Reshaping a nanobody against a bacterial cupin

The target is a bacterial cupin type-2 domain-containing protein, or possibly one domain of it, and the binder is a 126-residue nanobody. All structures and binding effects here are inferred by computation; none is observed.

Target sequence: MNVLHWQTPKGTISPMHDHIEEQFGYILKGSIEVTIGAEKAVLNPGDSYFIPGGVPHQFRLLEDSVALDVFSPKRPVPEPMVG

Starting nanobody: QVQLQESGGGLVQAGGSLRLSCAASGGKLGFYFMAWFRQAPGKAREFAAGITAPGGDTDYEDSVKGRFTISRDNAKNTMYLQMNSLKPEDTAVYYCAAQLLYEYDEDEEPDAEFYWGKGTQVTVSS

The site covers the target's N-terminal strands and loops from Asn2 to His17, strand residues Gln58 and Phe71, and the C-terminal loop from Lys74 to Val82. Numbering is sequential along each chain and follows no antibody scheme. Each step makes replacements in the running best, initially the starting nanobody, and is compared with it.

1. Q: The binder's Phe31, in CDR1, grazes target Pro78 and Met81. What happens to predicted binding with F31L?

A: It gets much weaker, and the running best stands. The variant has no reliable pose, and the slight contacts of the original ring do not explain so large a drop.

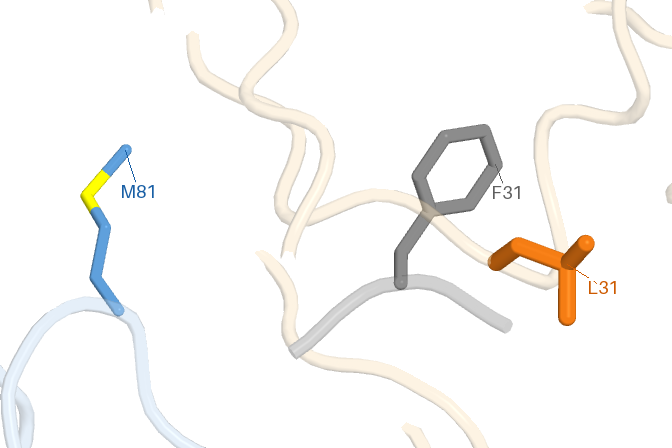
F31L near target Met81, with the old side chain gray, the new one orange and the target blue. Throughout, dashed lines are the polar contacts of just the one model drawn; the discussion ignores those that don't recur across predictions.

2. Q: In CDR1, Gly30 brushes target Pro78, Glu79 and Pro80, while Phe33 rests on target Thr12 and Pro15. Is predicted binding diminished in the G30T, F33W variant?

A: Yes, greatly, and the pair is set aside. No dependable pose emerges. Threonine restricts the backbone and tryptophan needs more room, so either could spoil the fit.

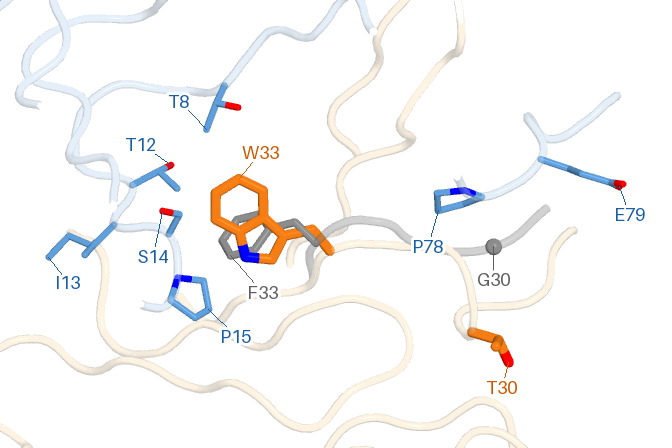
F33W and G30T, with target Thr12, Pro15, Pro78 and Glu79.

3. Q: In CDR2, Thr58 skims target Pro15, and Asp59 packs against target Ile13 and Pro15 and hydrogen-bonds to target Gln58. Can T58I with D59P be regarded as beneficial for modelled engagement?

A: No, the pair is predicted to be detrimental and is not kept. The pose is uncertain. Proline cannot reproduce aspartate's side-chain hydrogen bond and may distort the backbone, though the isoleucine could also contribute.

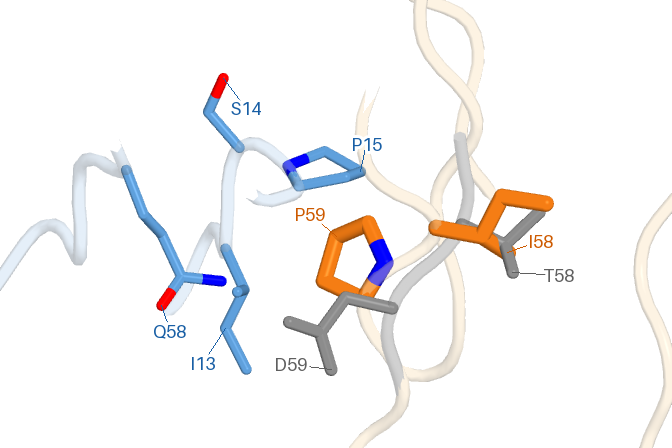
D59P and T58I laid onto the earlier pose, with target Ile13, Pro15 and Gln58.

4. Q: In CDR3, Asp107 has no lasting target contact, and Pro110 shares a backbone hydrogen bond with target His5. How would you characterise the impact of D107G with P110M on the modelled bound state?

A: It is predicted to be stabilised, and this becomes the running best. Gly107 hydrogen-bonds through its backbone to target Asn2. Met110 pairs with the backbone of target Val3 as well as His5 and packs against target Leu4 and Phe71, while the binder's Leu101 leaves Leu4. Replacing proline frees a backbone NH, and glycine bends easily, which plausibly helps CDR3 lie along the target strand. Neither replacement can claim the gain alone.

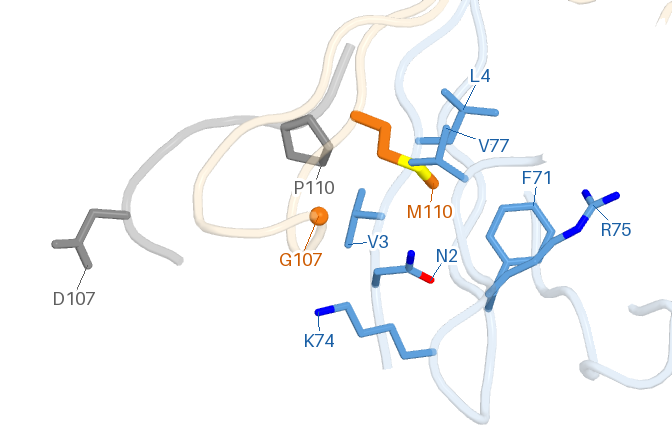
P110M and D107G, with target Asn2, Val3, Leu4 and Phe71.

5. Q: Glu109, in CDR3, only grazes target Val3. Would passing over E109K mean missing a better predicted binder?

A: Yes, it is expected to bind better and joins the running best. Lys109 still only grazes Val3, but the binder's Phe31 now packs against target Met81, and its Leu101 against target Pro78. Reversing a charge may ease repulsion within the acidic CDR3; no direct contact explains the gain.

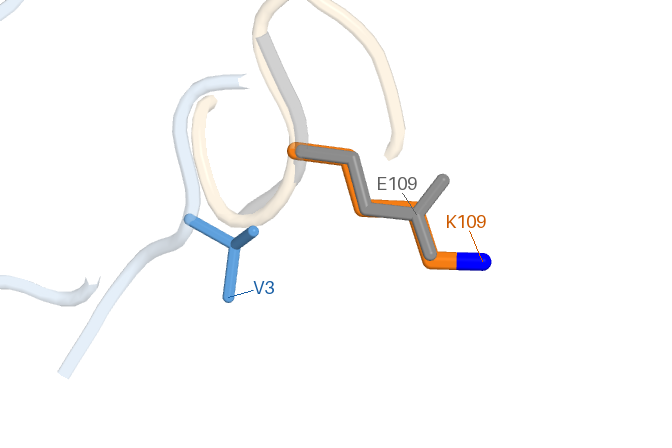
E109K beside target Val3.

6. Q: The backbone of Gly107, in CDR3, hydrogen-bonds to target Asn2. What happens to predicted binding with G107L?

A: It gets much weaker, so glycine stays. Leu107 makes no lasting target contact, and the binder's Glu106 loses its backbone hydrogen bond to target Lys74. The loop may need a bend that glycine adopts more readily than other residues.

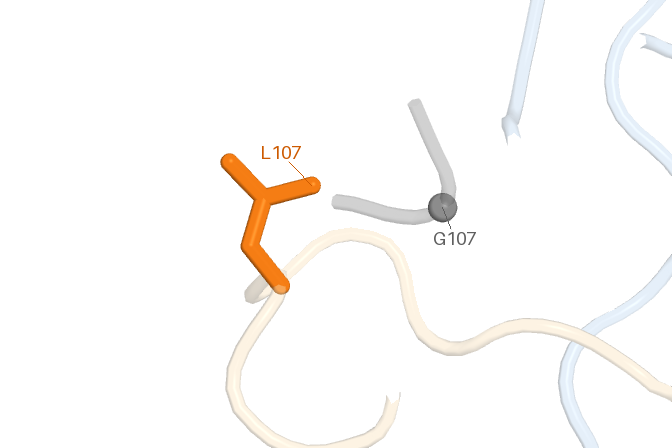
G107L with the old binder laid onto the new pose, and no target residue close enough to draw.

7. Q: Asp59, in CDR2, contacts target Ile13, Pro15 and Gln58. Met110, in CDR3, pairs with the backbone of target Val3 and His5 and packs against target Leu4 and Val77. Is predicted binding diminished in the D59H, M110Y variant?

A: No, it is about the same, and the running best stands. His59 keeps aspartate's contacts, including the hydrogen bond to Gln58. Tyr110 preserves the backbone pairing but packs against target Asn2 and Val77. Elsewhere, contacts form with target Glu79 and His17, while the framework loses some with target Pro9 and Gly11. Both positions appear to have some latitude, although opposing effects could cancel.

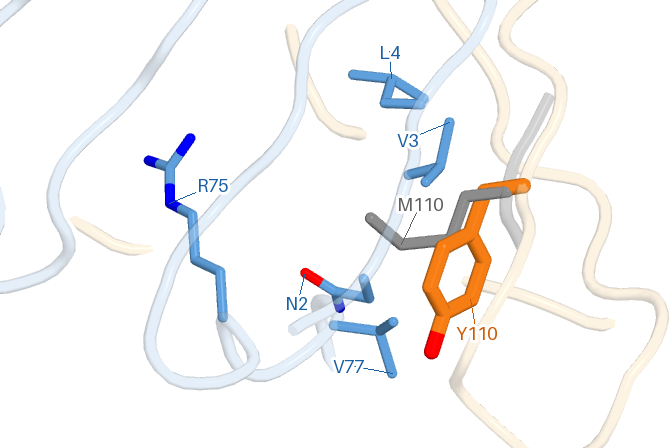
M110Y, with target Asn2, Val3, Leu4 and Val77.

8. Q: Leu29, in CDR1, brushes target Pro80 and Met81. Can L29E be regarded as beneficial for modelled engagement?

A: No, it is predicted to be inconsequential and is not kept. Glu29 lightly touches target Pro80 and Gly83. This side chain is probably exposed enough to carry a charge at little cost.

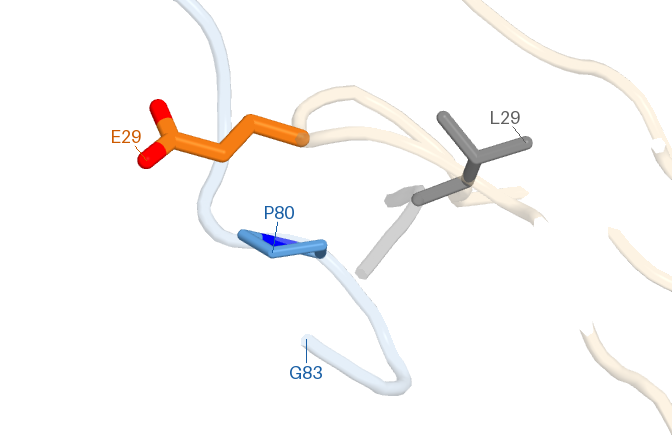
L29E with the old binder laid onto the new pose, near target Pro80 and Gly83.

9. Q: Gly107 still links CDR3 to target Asn2 through its backbone. How would you characterise the impact of G107H on the modelled bound state?

A: It is predicted to be strongly destabilised, and glycine remains. No trustworthy pose is found. With both histidine and leucine faring badly, backbone freedom or lack of space seems more relevant here than polarity.

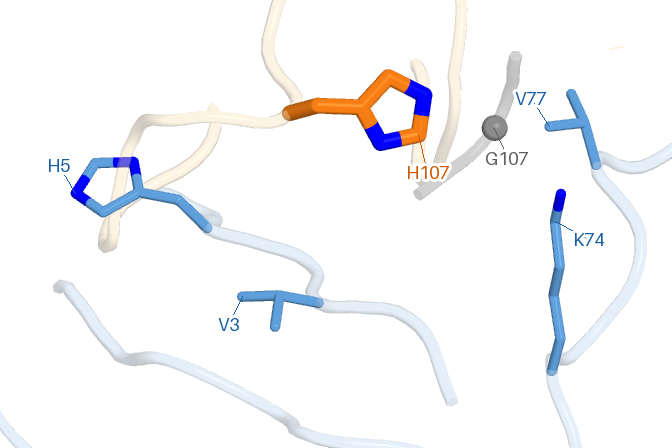
G107H laid onto the earlier pose, with target Val3, His5, Lys74 and Val77.

10. Q: Gly50, in CDR2, skims target Pro15, and Leu101, in CDR3, rests on target Pro78. Would passing over G50R with L101F mean missing a better predicted binder?

A: No, expected binding declines sharply, and the pair is dropped. The pose cannot be assigned with confidence. Both replacements add bulk, and arginine also brings a charge, so crowding is plausible at either position.

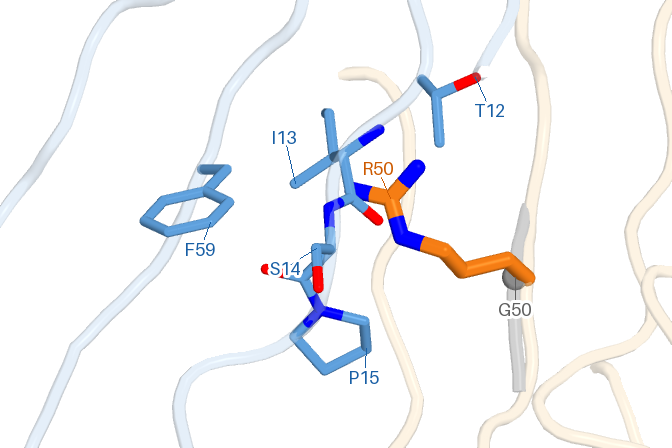
G50R laid onto the earlier pose, with target Thr12, Ile13, Ser14 and Pro15.

11. Q: Asp59, in CDR2, packs against target Ile13 and Pro15 and bonds to target Gln58; Phe114, in CDR3, lies against target Thr8 and Pro9. What happens to predicted binding with D59L and F114R?

A: It gets much weaker, and neither is kept. There is no reliable pose. Leucine lacks a hydrogen-bonding side chain, and arginine replaces an aromatic face well suited to a proline ring. Either loss could be responsible.

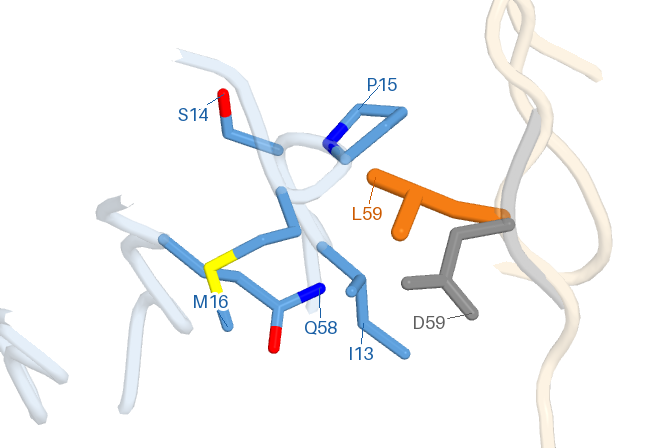
D59L laid onto the earlier pose, with target Ile13, Pro15 and Gln58.

12. Q: Leu101, in CDR3, packs against target Pro78. Is predicted binding diminished in the L101I variant?

A: No, it is enhanced, giving a new running best. Ile101 itself only brushes target Leu4 and Val77. However, the binder's Tyr32 now packs against target Leu4, its Asp57 meets target His17, and its Asn77 hydrogen-bonds to the backbone of target Met81. Branching closer to the backbone may help the surrounding loops settle.

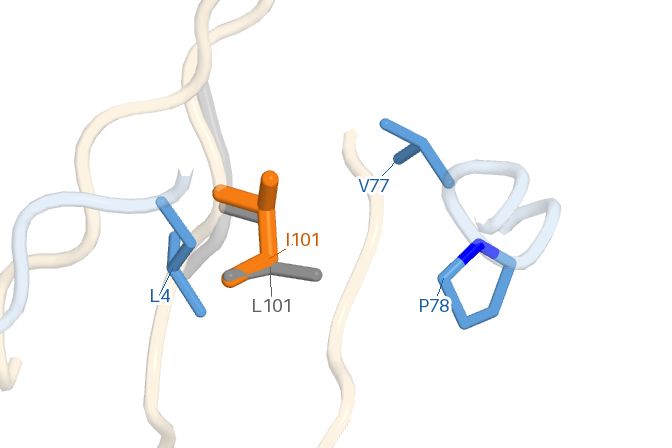
L101I, with target Leu4, Val77 and Pro78.

13. Q: Phe31, in CDR1, now just grazes target Pro78. Can F31L be regarded as beneficial for modelled engagement in this background?

A: No, it is predicted to be inconsequential, and the running best stands. The binder's Leu31 and Leu100 pack against target Met81, but its Met34 loses that contact, Tyr32 leaves target Leu4, and Phe37 leaves target Thr12. Gains and losses may balance. The contrast with step 1 suggests that this replacement depends on the rest of the binder.

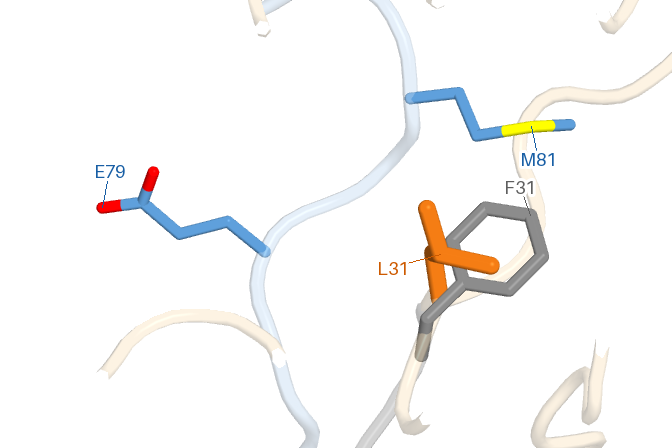
F31L, with target Glu79 and Met81.

14. Q: In CDR2, Ile51 skims target Pro15, while Asp59 contacts target Ile13, Pro15 and Gln58. How would you characterise the impact of I51L with D59E on the modelled bound state?

A: It is predicted to be strongly destabilised, and the pair is discarded. Glu59 retains aspartate's contacts, Leu51 has no lasting one, and the pose shifts. The binder gains packing on target Arg75 and Pro78 but loses some on Leu4, His17 and Met81. A longer acid or altered packing at position 51 may displace it; keeping the Gln58 hydrogen bond is evidently not enough.

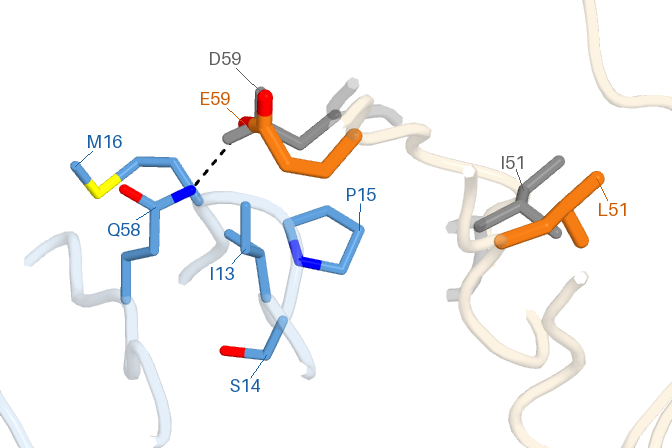
D59E and I51L, with target Ile13, Pro15 and Gln58.

15. Q: Tyr32, in CDR1, packs against target Leu4, Arg75 and Pro78 and hydrogen-bonds to the backbone of target Pro76. Asp59, in CDR2, contacts target Ile13, Pro15 and Gln58. Would passing over Y32F with D59M mean missing a better predicted binder?

A: No, expected binding declines steeply, so both are dropped. Phe32 keeps only Pro78. Met59 lies along target Ile13, Ser14 and Pro15 without bonding to Gln58, and the binder's Asp57 and Asn77 lose their links to target His17 and Met81. Removing polar anchors probably hurts, though their shares cannot be separated.

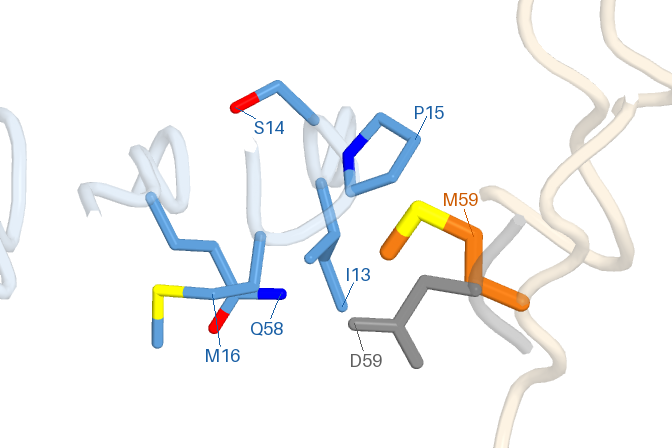
D59M, with target Ile13, Ser14, Pro15 and Gln58.

16. Q: Leu29, in CDR1, brushes target Glu79 and Pro80. What happens to predicted binding with L29Y?

A: It is roughly unchanged, as the running best is retained. Tyr29 only skims target Glu79, Pro80 and Met81. Like glutamate earlier, it seems to find no snug place to pack.

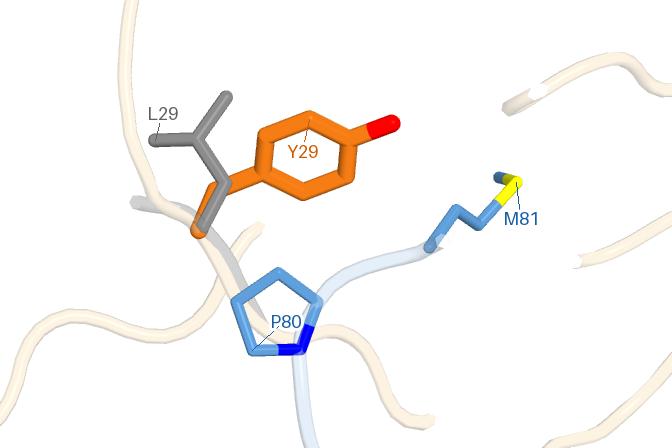
L29Y near target Pro80 and Met81.

17. Q: Glu103, in CDR3, packs against target Val77. Is predicted binding diminished in the E103Y variant?

A: No, it is about level, and glutamate stays. Tyr103 also packs against Val77, while the binder's Asn77 loses its hydrogen bond to target Met81. Either side chain apparently covers the valine adequately, with little need for a charge.

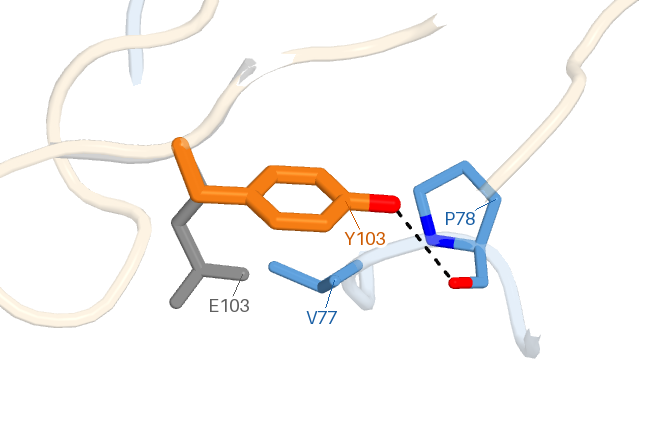
E103Y, with target Val77 and Pro78.

18. Q: In CDR1, Leu29 brushes target Glu79 and Pro80, and Phe31 grazes target Pro78. Can L29G with F31L be regarded as beneficial for modelled engagement?

A: Yes, the pair is predicted to be beneficial and becomes the running best. Gly29 forms a backbone-to-backbone hydrogen bond with target Met81, and Leu31 packs against that methionine. The binder's Asp57 moves from target His17 to Pro15, Tyr32 leaves target Leu4, and Met34 leaves target Met81. Since F31L alone is neutral in this background, glycine probably makes the difference by letting the backbone approach, though it may need Leu31 to do so.

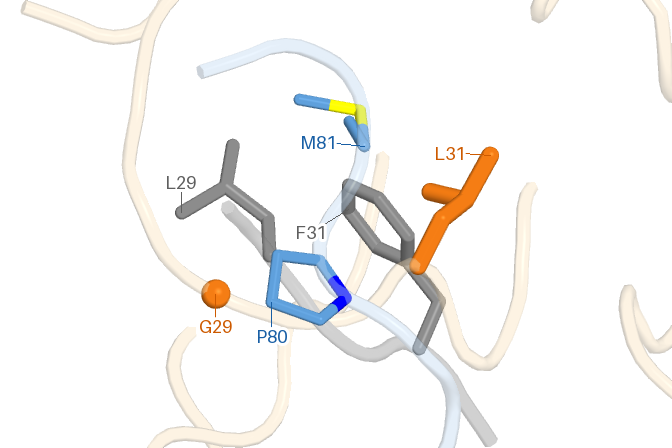
L29G and F31L, with target Pro80 and Met81.

The overall best carries L29G, F31L, L101I, D107G, E109K and P110M. It is predicted to bind far better than the starting nanobody, with a confidently modelled interface.

Final nanobody: QVQLQESGGGLVQAGGSLRLSCAASGGKGGLYFMAWFRQAPGKAREFAAGITAPGGDTDYEDSVKGRFTISRDNAKNTMYLQMNSLKPEDTAVYYCAAQLIYEYDEGEKMDAEFYWGKGTQVTVSS

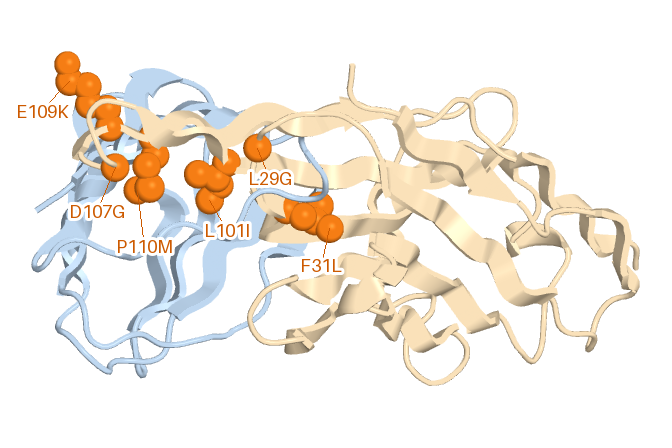
The whole final complex, with the target pale blue, the binder pale orange and side chains that differ from the start as orange spheres.

The predictions favor a CDR3 that pairs backbone to backbone with target Val3 and His5, through binder positions 108, 110 and 112. Glycine is preferred at 107, beside target Asn2, and lysine over glutamate at 109. Methionine at 110 covers target Leu4, Phe71 and Val77, though tyrosine also appears tolerated.

Along the target's C-terminal loop, they favor glycine at binder position 29 together with leucine at 31 for Met81, and Tyr32 and a compact isoleucine at 101 for Pro78. From target Thr8 to Pro15, the model retains the binder's aromatic Phe33, Phe37, Phe47, Phe114 and Trp116, although none is tested alone. Binder position 59 seems best left as aspartate, or perhaps histidine, bonding to target Gln58.

The clearest thing to avoid is replacing the binder's Gly107. Extra bulk at binder positions 30, 33, 50 or 101, arginine at 114, loss of the hydroxyl at 32, and a nonpolar residue or glutamate at 59 are also suspect, but each accompanies weaker predicted binding only as part of a pair.